# Designing a minibinder for a CheW-like protein

The target is a CheW-like domain-containing protein from Fluviispira.

Target sequence: MNNINKLFSNQNTSLTNLKIQSEVATIEYCTLVKLSINNMHYALDIKHVHEIVDAIEIAPYPEKIKNHLGIINIRGKILPVIEIEECKNKKKKDKEKIVAIAFSNNNLFTLKCDKVQKYLYEKNALVPGQIINLNNVPTYFLDEEEFNTLMRSLI

Starting binder sequence: GMTLEEAKKELKKEFEEEKERARKQGLDPEENKKQLLFAVFLRVARREGDIELIKKAYIEILNQ

The predicted pose of the binder on its target:
């Protein structure tokens, strides 16, 4: 009996140390890129953003295609430019951006955005498909599945 | 499968829950209805799998 009690006493010290370590765990952050498009706001992890360029000449298709603004050349790649929400009364805005997004290496999408901003956000508070509050602006968090659903909804 | 009227009912139910979630985050649901309803549309469309049905229901709710 006495040797067992000694073992439990040593285990209690070890368990106390483990408890202390878990209580000071570091909060993990990620950088979100917020895309503003016709008063709608979306966010994704910056690791999926391959390029942000100023909106410049977009070559139109010969025929109008829904949600497609045309094509752009980004460093030799010919990519379609997608407009998530069509707005019929839009004025051309200075400082519009085209954001190149890929969740996998084989599918690169480009979106025209009215504004692009970056935020640090607590990683554990992110829930795909739910609204998050970024500086009092409701923002839809996109992972790969939510982004794919968004793209499919445009067809 | 789900009917158009069932899809509209599901979207309306989810929208009420989304408004409450927005309130808990300090967002005003009445100032942000379009963003919240769109979020609900995408979530339900992903869950149900029939994007065209849920999109039609969403559009009809917007036009009411």
């Amino acid at each position: 009996m006495n040797n067992i009690n000694k073992l439990f006493s040593n285990q209690n010290t070890s368990l106390t140390n483990l408890k202390i370590q878990s209580e000071v765990a570091t909060i993990e952050y990620c950088t979100l890129v917020k895309l503003s498009i016709n008063n709608m706001h979306y966010a994704l992890d910056i690791k999926h953003v391959h390029e942000i360029v100023d909106a410049i000449e977009i070559a139109p298709y010969p025929e109008k295609i829904k949600n497609h603004l045309g094509i752009i050349n980004i460093r030799g790649k010919i990519l379609p430019v997608i407009e998530i929400e069509e707005c019929k009364n839009k004025k051309k805005k200075d400082k519009e951006k085209i954001v190149a997004i890929a969740f996998s290496n084989n599918n690169l999408f480009t979106l025209k955005c009215d504004k692009v901003q970056k935020y640090l956000y607590e990683k554990n508070a992110l829930v795909p498909g739910q609204i998050i509050n970024l500086n009092n602006v409701p923002t839809y968090f996109l992972d790969e599945e939510e982004f794919n659903t968004l793209m499919r909804s445009l067809i | 499968g789900m009917t158009l009227e069932e899809a509209k009912k599901e979207l309306k139910k989810e929208f009420e829950e989304e408004k409450e979630r927005a309130r808990k985050q300090g967002l005003d649901p009445e100032e942000n209805k379009k963003q919240l309803l769109f979020a609900v549309f995408l979530r339900v469309a992903r869950r149900e799998g029939d994007i065209e049905l849920i999109k039609k229901a969403y559009i009809e709710i917007l036009n009411q």

All structures and outcomes here are predictions from a model, untested by experiment.

## The first helix and its neighbours

Q: Do E18F in the binder's first helix and Q35M and R46I in its second disrupt association with the target?

A: Yes, predicted association is badly disrupted, and the starting design remains the baseline. Originally, E18 grazes target I131, Q35 hydrogen-bonds to the backbone of target H41, and R46 forms a salt bridge with target E146. The hydrophobic replacements cannot make those polar bonds, and the candidate has no reliable placement. We cannot single out one mutation.

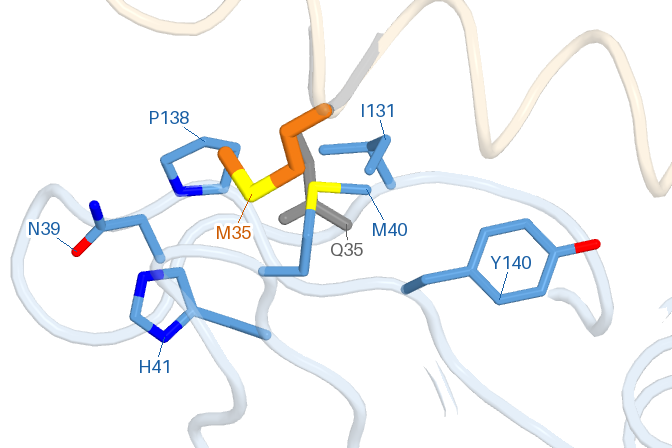
Q35M, overlaid on the earlier design's pose near target M40, H41, I131 and P138, with the old side chain gray, the new one orange and target residues blue. Throughout, dashed lines are the polar contacts of just the one model drawn; some don't hold up in repeat predictions, and the text doesn't count them.

Q: Would E18T alone strengthen the binder's grip?

A: No, the predicted grip weakens. With threonine, the model cannot dock the binder confidently, which glutamate's faint contact with target I131 hardly explains. Threonine is branched close to the backbone and suits helices poorly, which may contribute.

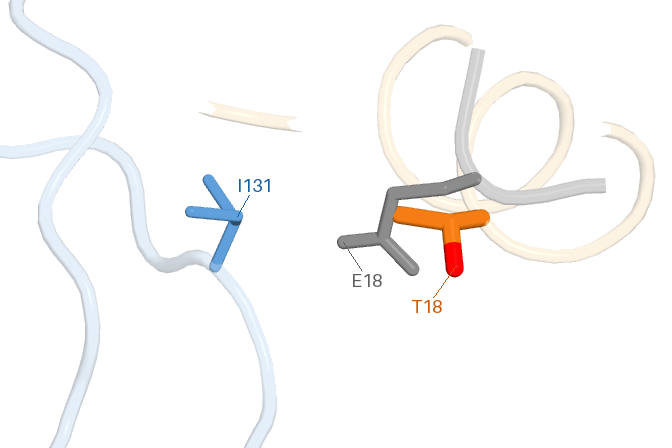
E18T beside target I131.

Q: Is E18L a neutral change for binding?

A: No, it is predicted to be highly detrimental. Leucine suits helices and might seem a natural partner for target I131, yet the binding position again becomes uncertain. Helix preference therefore cannot be the whole story. Perhaps the glutamate's charge supports the binder's own structure.

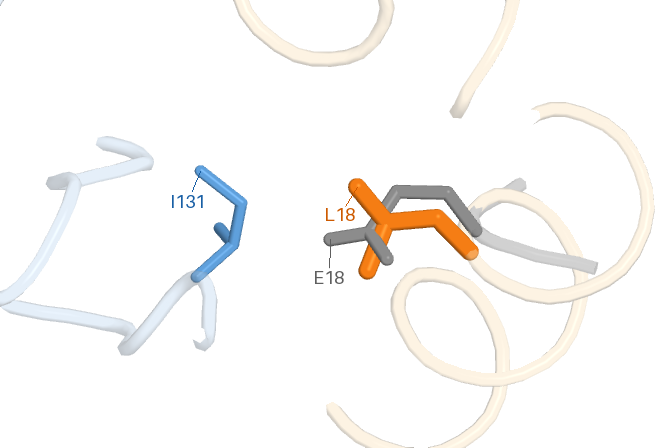
E18L beside target I131.

Q: Do Q25M in the first helix and I54F in the third disrupt association?

A: No, predicted association is strongly promoted, and both join the baseline. Binder Q25 hydrogen-bonds to the backbone of target I131 and N133. M25 gives up those side-chain bonds to rest against I131, while its own backbone still bonds to N133. Neither residue at binder position 54 touches the target steadily, though binder I51 now reaches target T149. Covering the hydrophobic I131 plausibly helps, but F54 could also contribute through the fold.

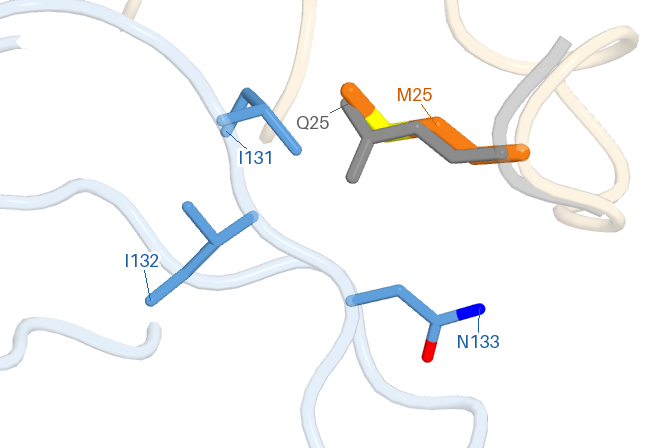
Q25M with target I131, I132 and N133.

## The third helix, the loop and the second helix

Q: Would Q35H with I51A, in the third helix, strengthen the grip?

A: No, the modelled grip is much weaker. In the baseline, Q35 nestles among target M40, H41, I131 and P138, while I51 leans on target T149, R152 and S153. Histidine is stiffer than glutamine, and alanine offers little surface. Either could explain why no dependable complex emerges.

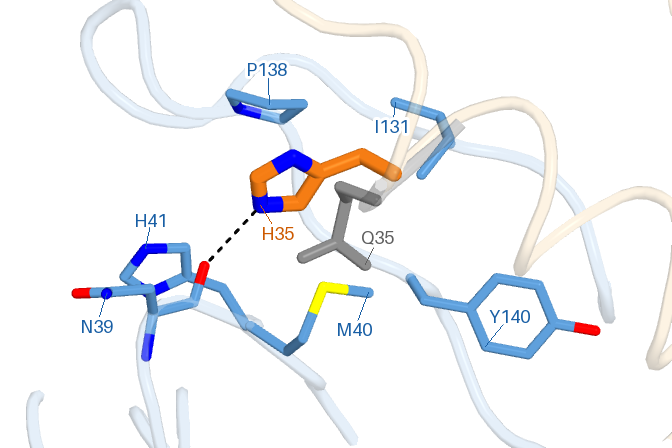
Q35H among target M40, H41, I131 and P138.

Q: Is E18A with E52F, in the third helix, neutral?

A: No, the pair is predicted to be very harmful. A18 loses the light touch on target I131, and F52 only skims target I155, as E52 does. Binder R43 also loses its hydrogen bond to the backbone of target G129. These small shifts explain little, although removing two acidic residues might affect the fold or charge balance.

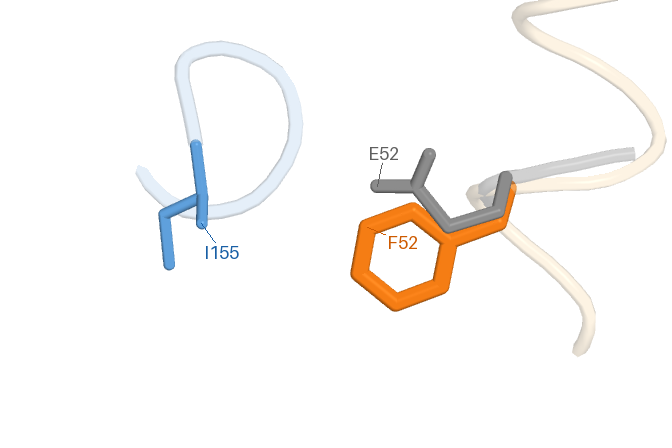
E52F near target I155.

Q: Do L27N in the binder's loop and L36M and R46H in its second helix disrupt association?

A: Yes, severely, according to the model, which finds no convincing arrangement. Baseline L27 covers target N133, N136 and P138, L36 meets target I131, and R46 pairs with target E145 and E146. Asparagine makes the loop contact polar, methionine reshapes the I131 contact, and histidine is short and mostly uncharged. Their effects cannot be separated.

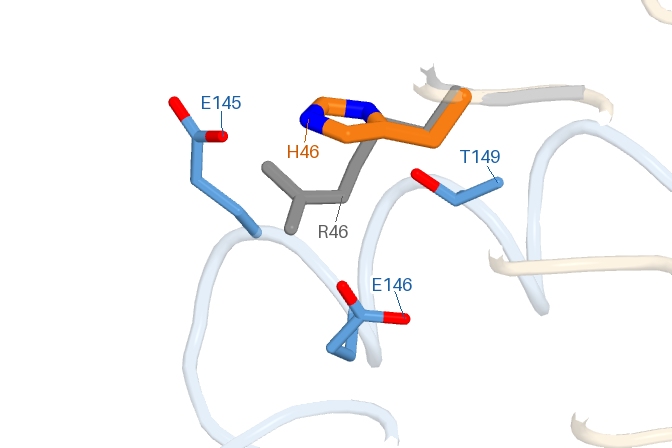
R46H, overlaid on the earlier design's pose, with target E145, E146 and T149.

Q: Would L27Q and L36E tighten the grip?

A: No, it is expected to loosen greatly. The two leucines shelter target P138 and I131, and with their replacements the binder finds no trustworthy position. An amide and an acid probably cost too much to strip of water beside these nonpolar residues.

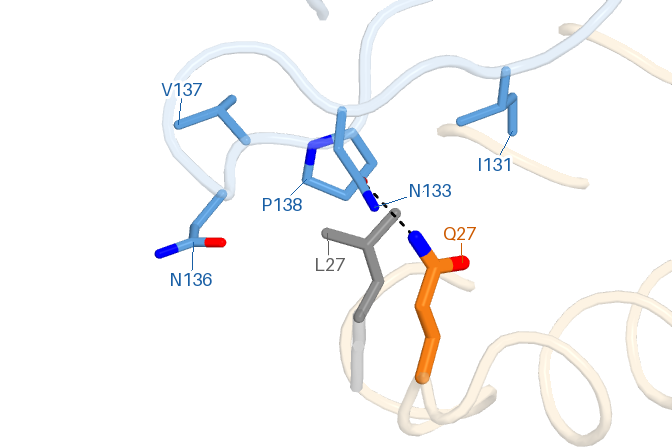
L27Q near target N133, N136 and P138.

Q: Are L27W, Q35L and the third-helix mutation K55V neutral together?

A: No, predicted binding suffers badly. W27 keeps target N133 and P138 but loses N136. L35 stays against target M40, I131 and P138 but cannot bond to the H41 backbone. V55 removes a positive charge near target K66, yet trades hydrogen bonds to the backbone of target S153 and I155 for simple contact with S153.

Binder F38 gains target Y140, but binder M25 loses its bond to N133, while N32 and L36 lose their target contacts. Added hydrophobicity apparently cannot make up for a poorer fit.

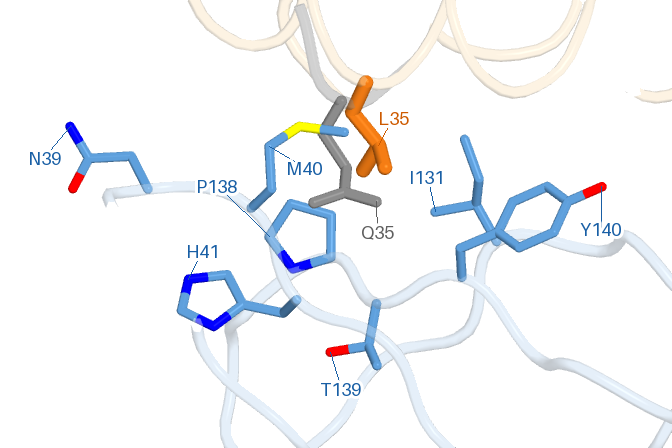
Q35L among target M40, H41, I131 and P138.

## Where the second helix meets the target's helix and strands

Q: Does L42M, in the second helix, disrupt association?

A: No, association is predicted to improve greatly, and M42 enters the baseline. Methionine touches the same target residues as leucine: Y140, T149 and L150. Nearby, binder F38 gains Y140. Binder K55 settles against target S153 but loses its bond to I155, and binder R43 loses its bond to target G129. With only one mutation, the credit is clear. The likely reason is that a flexible, unbranched chain fits this largely hydrophobic site better.

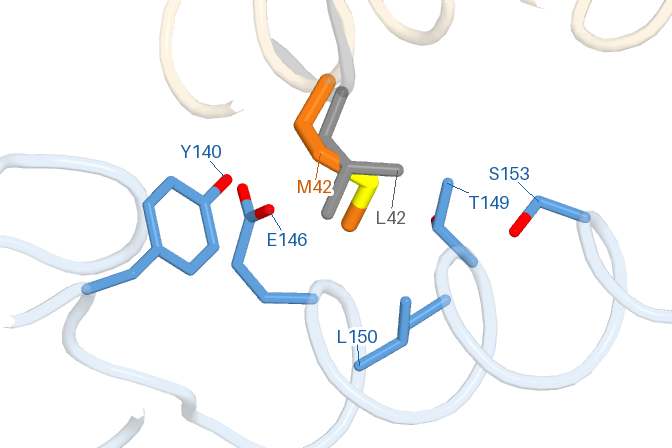
L42M with target Y140, T149 and L150.

Q: Would Q35D and R46Y strengthen the grip?

A: No, the computed grip is far weaker, with no clear docking position. Aspartate is shorter than glutamine and lacks the amide that can donate a hydrogen bond to the backbone of target H41. Tyrosine replaces arginine's salt bridges to target E145 and E146 with a bulky ring. Either might be responsible.

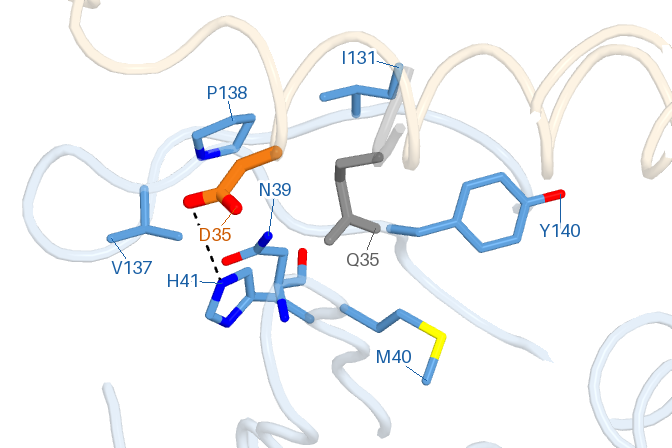
Q35D near target M40, H41, I131 and P138.

Q: Is R46L alone neutral?

A: Yes, it is about neutral in the prediction, and the baseline keeps R46. Leucine forfeits the salt bridges but still lies against target E145, E146 and T149, while binder M42 gains contact with E146. Exposed salt bridges often contribute little, because water competes for the charges. Losing them seems insufficient to explain the earlier candidates mutated here.

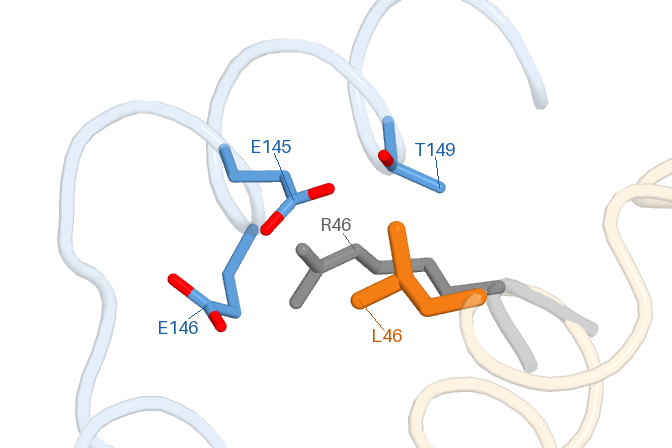
R46L with target E145, E146 and T149.

Q: Do L27F in the loop, V40P in the second helix and E52P in the third disrupt association?

A: No, predicted association improves, and all three pass into the baseline. F27 retains leucine's contacts with target N133, N136 and P138 and adds V137. Positions 40 and 52 make no lasting target contact before or after. Binder R21 gains a hydrogen bond to target Q130, and binder M42 reaches target E146. Meanwhile, binder M25 loses its bond to N133, and binder Q35 and R46 fit less closely against target I131 and E146, respectively.

An aromatic ring is a good partner for the target's proline, so F27 is a plausible contributor. The new prolines could also matter by reshaping the binder's helices.

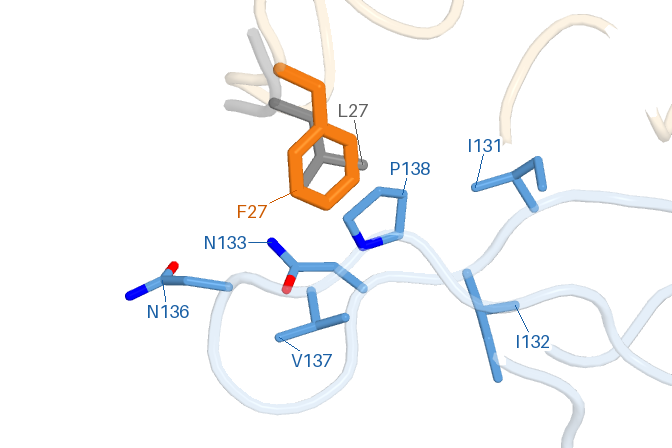
L27F with target N133, N136, V137 and P138.

## Along the second helix

Q: Would Q35G strengthen the grip?

A: No, it sharply weakens the predicted grip. Glutamine touches target M40, H41 and P138 and bonds to the H41 backbone, whereas glycine merely brushes M40 and I131. Binder N32 and L36 lose their contacts too, and binder R21 loses its bond to target Q130. Glycine probably leaves a gap and loosens the helix.

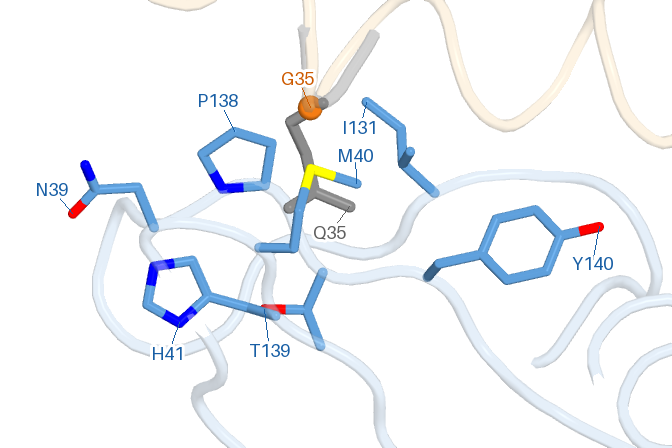
Q35G near target M40, H41, I131 and P138.

Q: Is K9E in the first helix, together with R46K, neutral?

A: Yes, predicted binding stays about level, so the baseline is unchanged. Binder position 9 has no regular target contact with either charge. K46 keeps the salt bridge to target E146 and touches T149, but lacks arginine's bridge to E145 and hydrogen bond to T149. As with leucine, the site seems to tolerate losing some polar bonds.

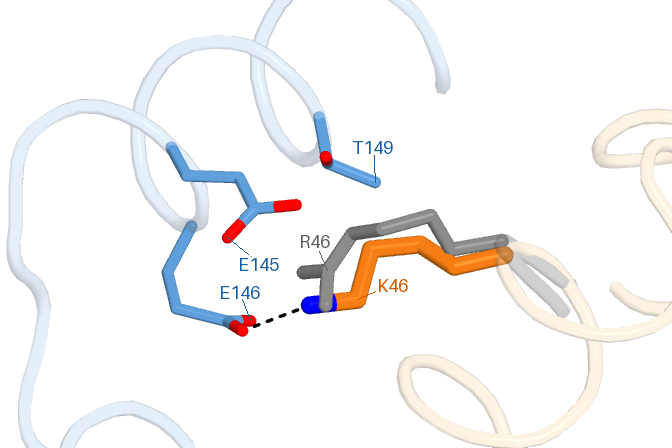
R46K with target E145, E146 and T149.

Q: Do Q35H and L36V disrupt association?

A: Yes, modelled association weakens, and neither is kept. H35 preserves glutamine's contacts and adds a hydrogen bond to the backbone of target P138, while binder K34 gains one to the backbone of target N38. However, the shorter V36 no longer reaches target I131. Binder A39 also loses I131, and binder F38 loses target L150. Lost hydrophobic contact may outweigh the new bonds, though neither mutation is tested alone.

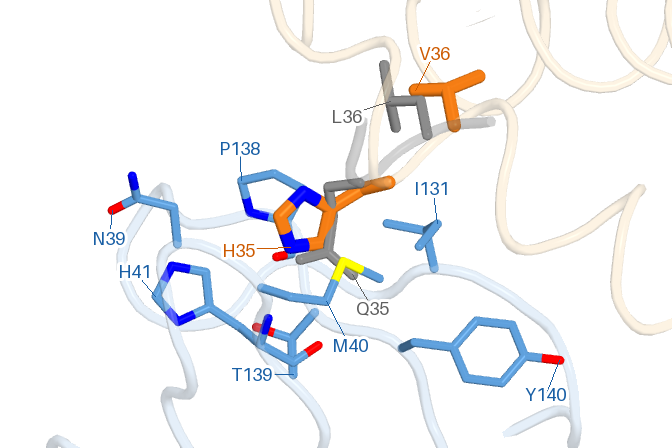
Q35H and L36V near target M40, H41, I131 and P138.

Q: Would L36I and M42L strengthen the grip?

A: No, the expected grip falls steeply. I36 scarcely reaches target I131, and binder A39 loses that contact. L42 retains target Y140, T149 and L150 but loses E146. Reversing the favorable methionine mutation probably costs something, and isoleucine's different branching may add to the loss.

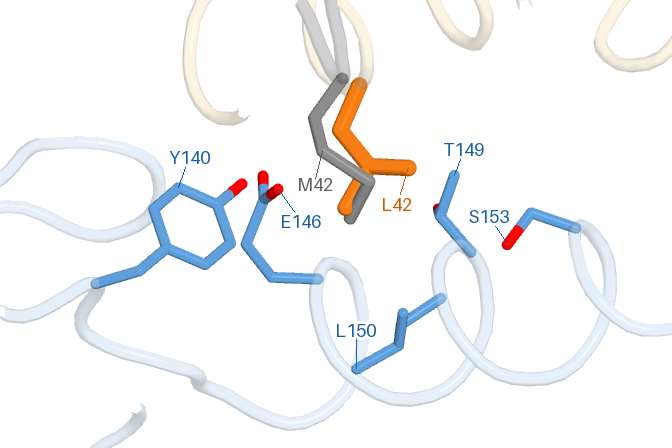
M42L with target Y140, E146, T149 and L150.

Q: Is L36P neutral for binding?

A: No, it is predicted to be severely detrimental, leaving the binder's placement unresolved. Proline removes the leucine that meets target I131 and cannot donate a backbone hydrogen bond within the helix. Unlike the prolines in the baseline, it replaces an interface residue, where distortion is probably more costly.

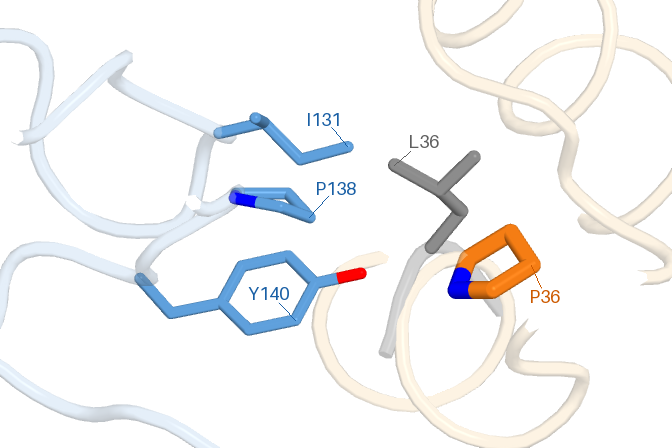
L36P near target I131, P138 and Y140.

## What this target wants

The best design carries Q25M, L27F, V40P, L42M, E52P and I54F. It has a confidently modelled interface and is predicted to bind far better than the start.

Final binder sequence: GMTLEEAKKELKKEFEEEKERARKMGFDPEENKKQLLFAPFMRVARREGDIPLFKKAYIEILNQ

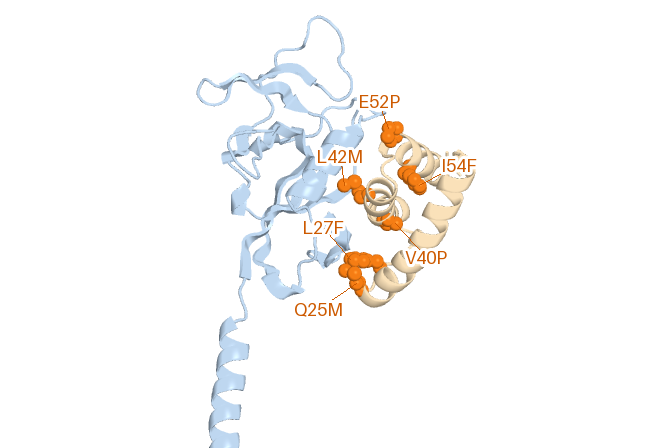
The final complex, with the target pale blue, the binder pale orange and side chains that differ from the start as orange spheres.

The predictions favor well-fitted hydrophobic contacts in two areas. Binder M25, L36 and A39 cover target I131, with binder F27 over nearby P138. Binder F38 and M42 meet target Y140 and L150. Methionine at 42 has the clearest support, since M25 and F27 arrive with other mutations.

They also favor glutamine at binder position 35, which both fills space and bonds to the backbone of target H41, and glutamate at 18, for reasons the contacts leave unclear. Binder position 46, facing target E145 and E146, is more forgiving: arginine, lysine and leucine all appear acceptable.

The predictions argue against replacing E18, against glycine at 35 and against proline at 36. Less directly, they discourage polar residues at 27 and 36, and valine or isoleucine at 36. Extra hydrophobicity appears useful only where its shape fits and the neighbouring contacts largely survive.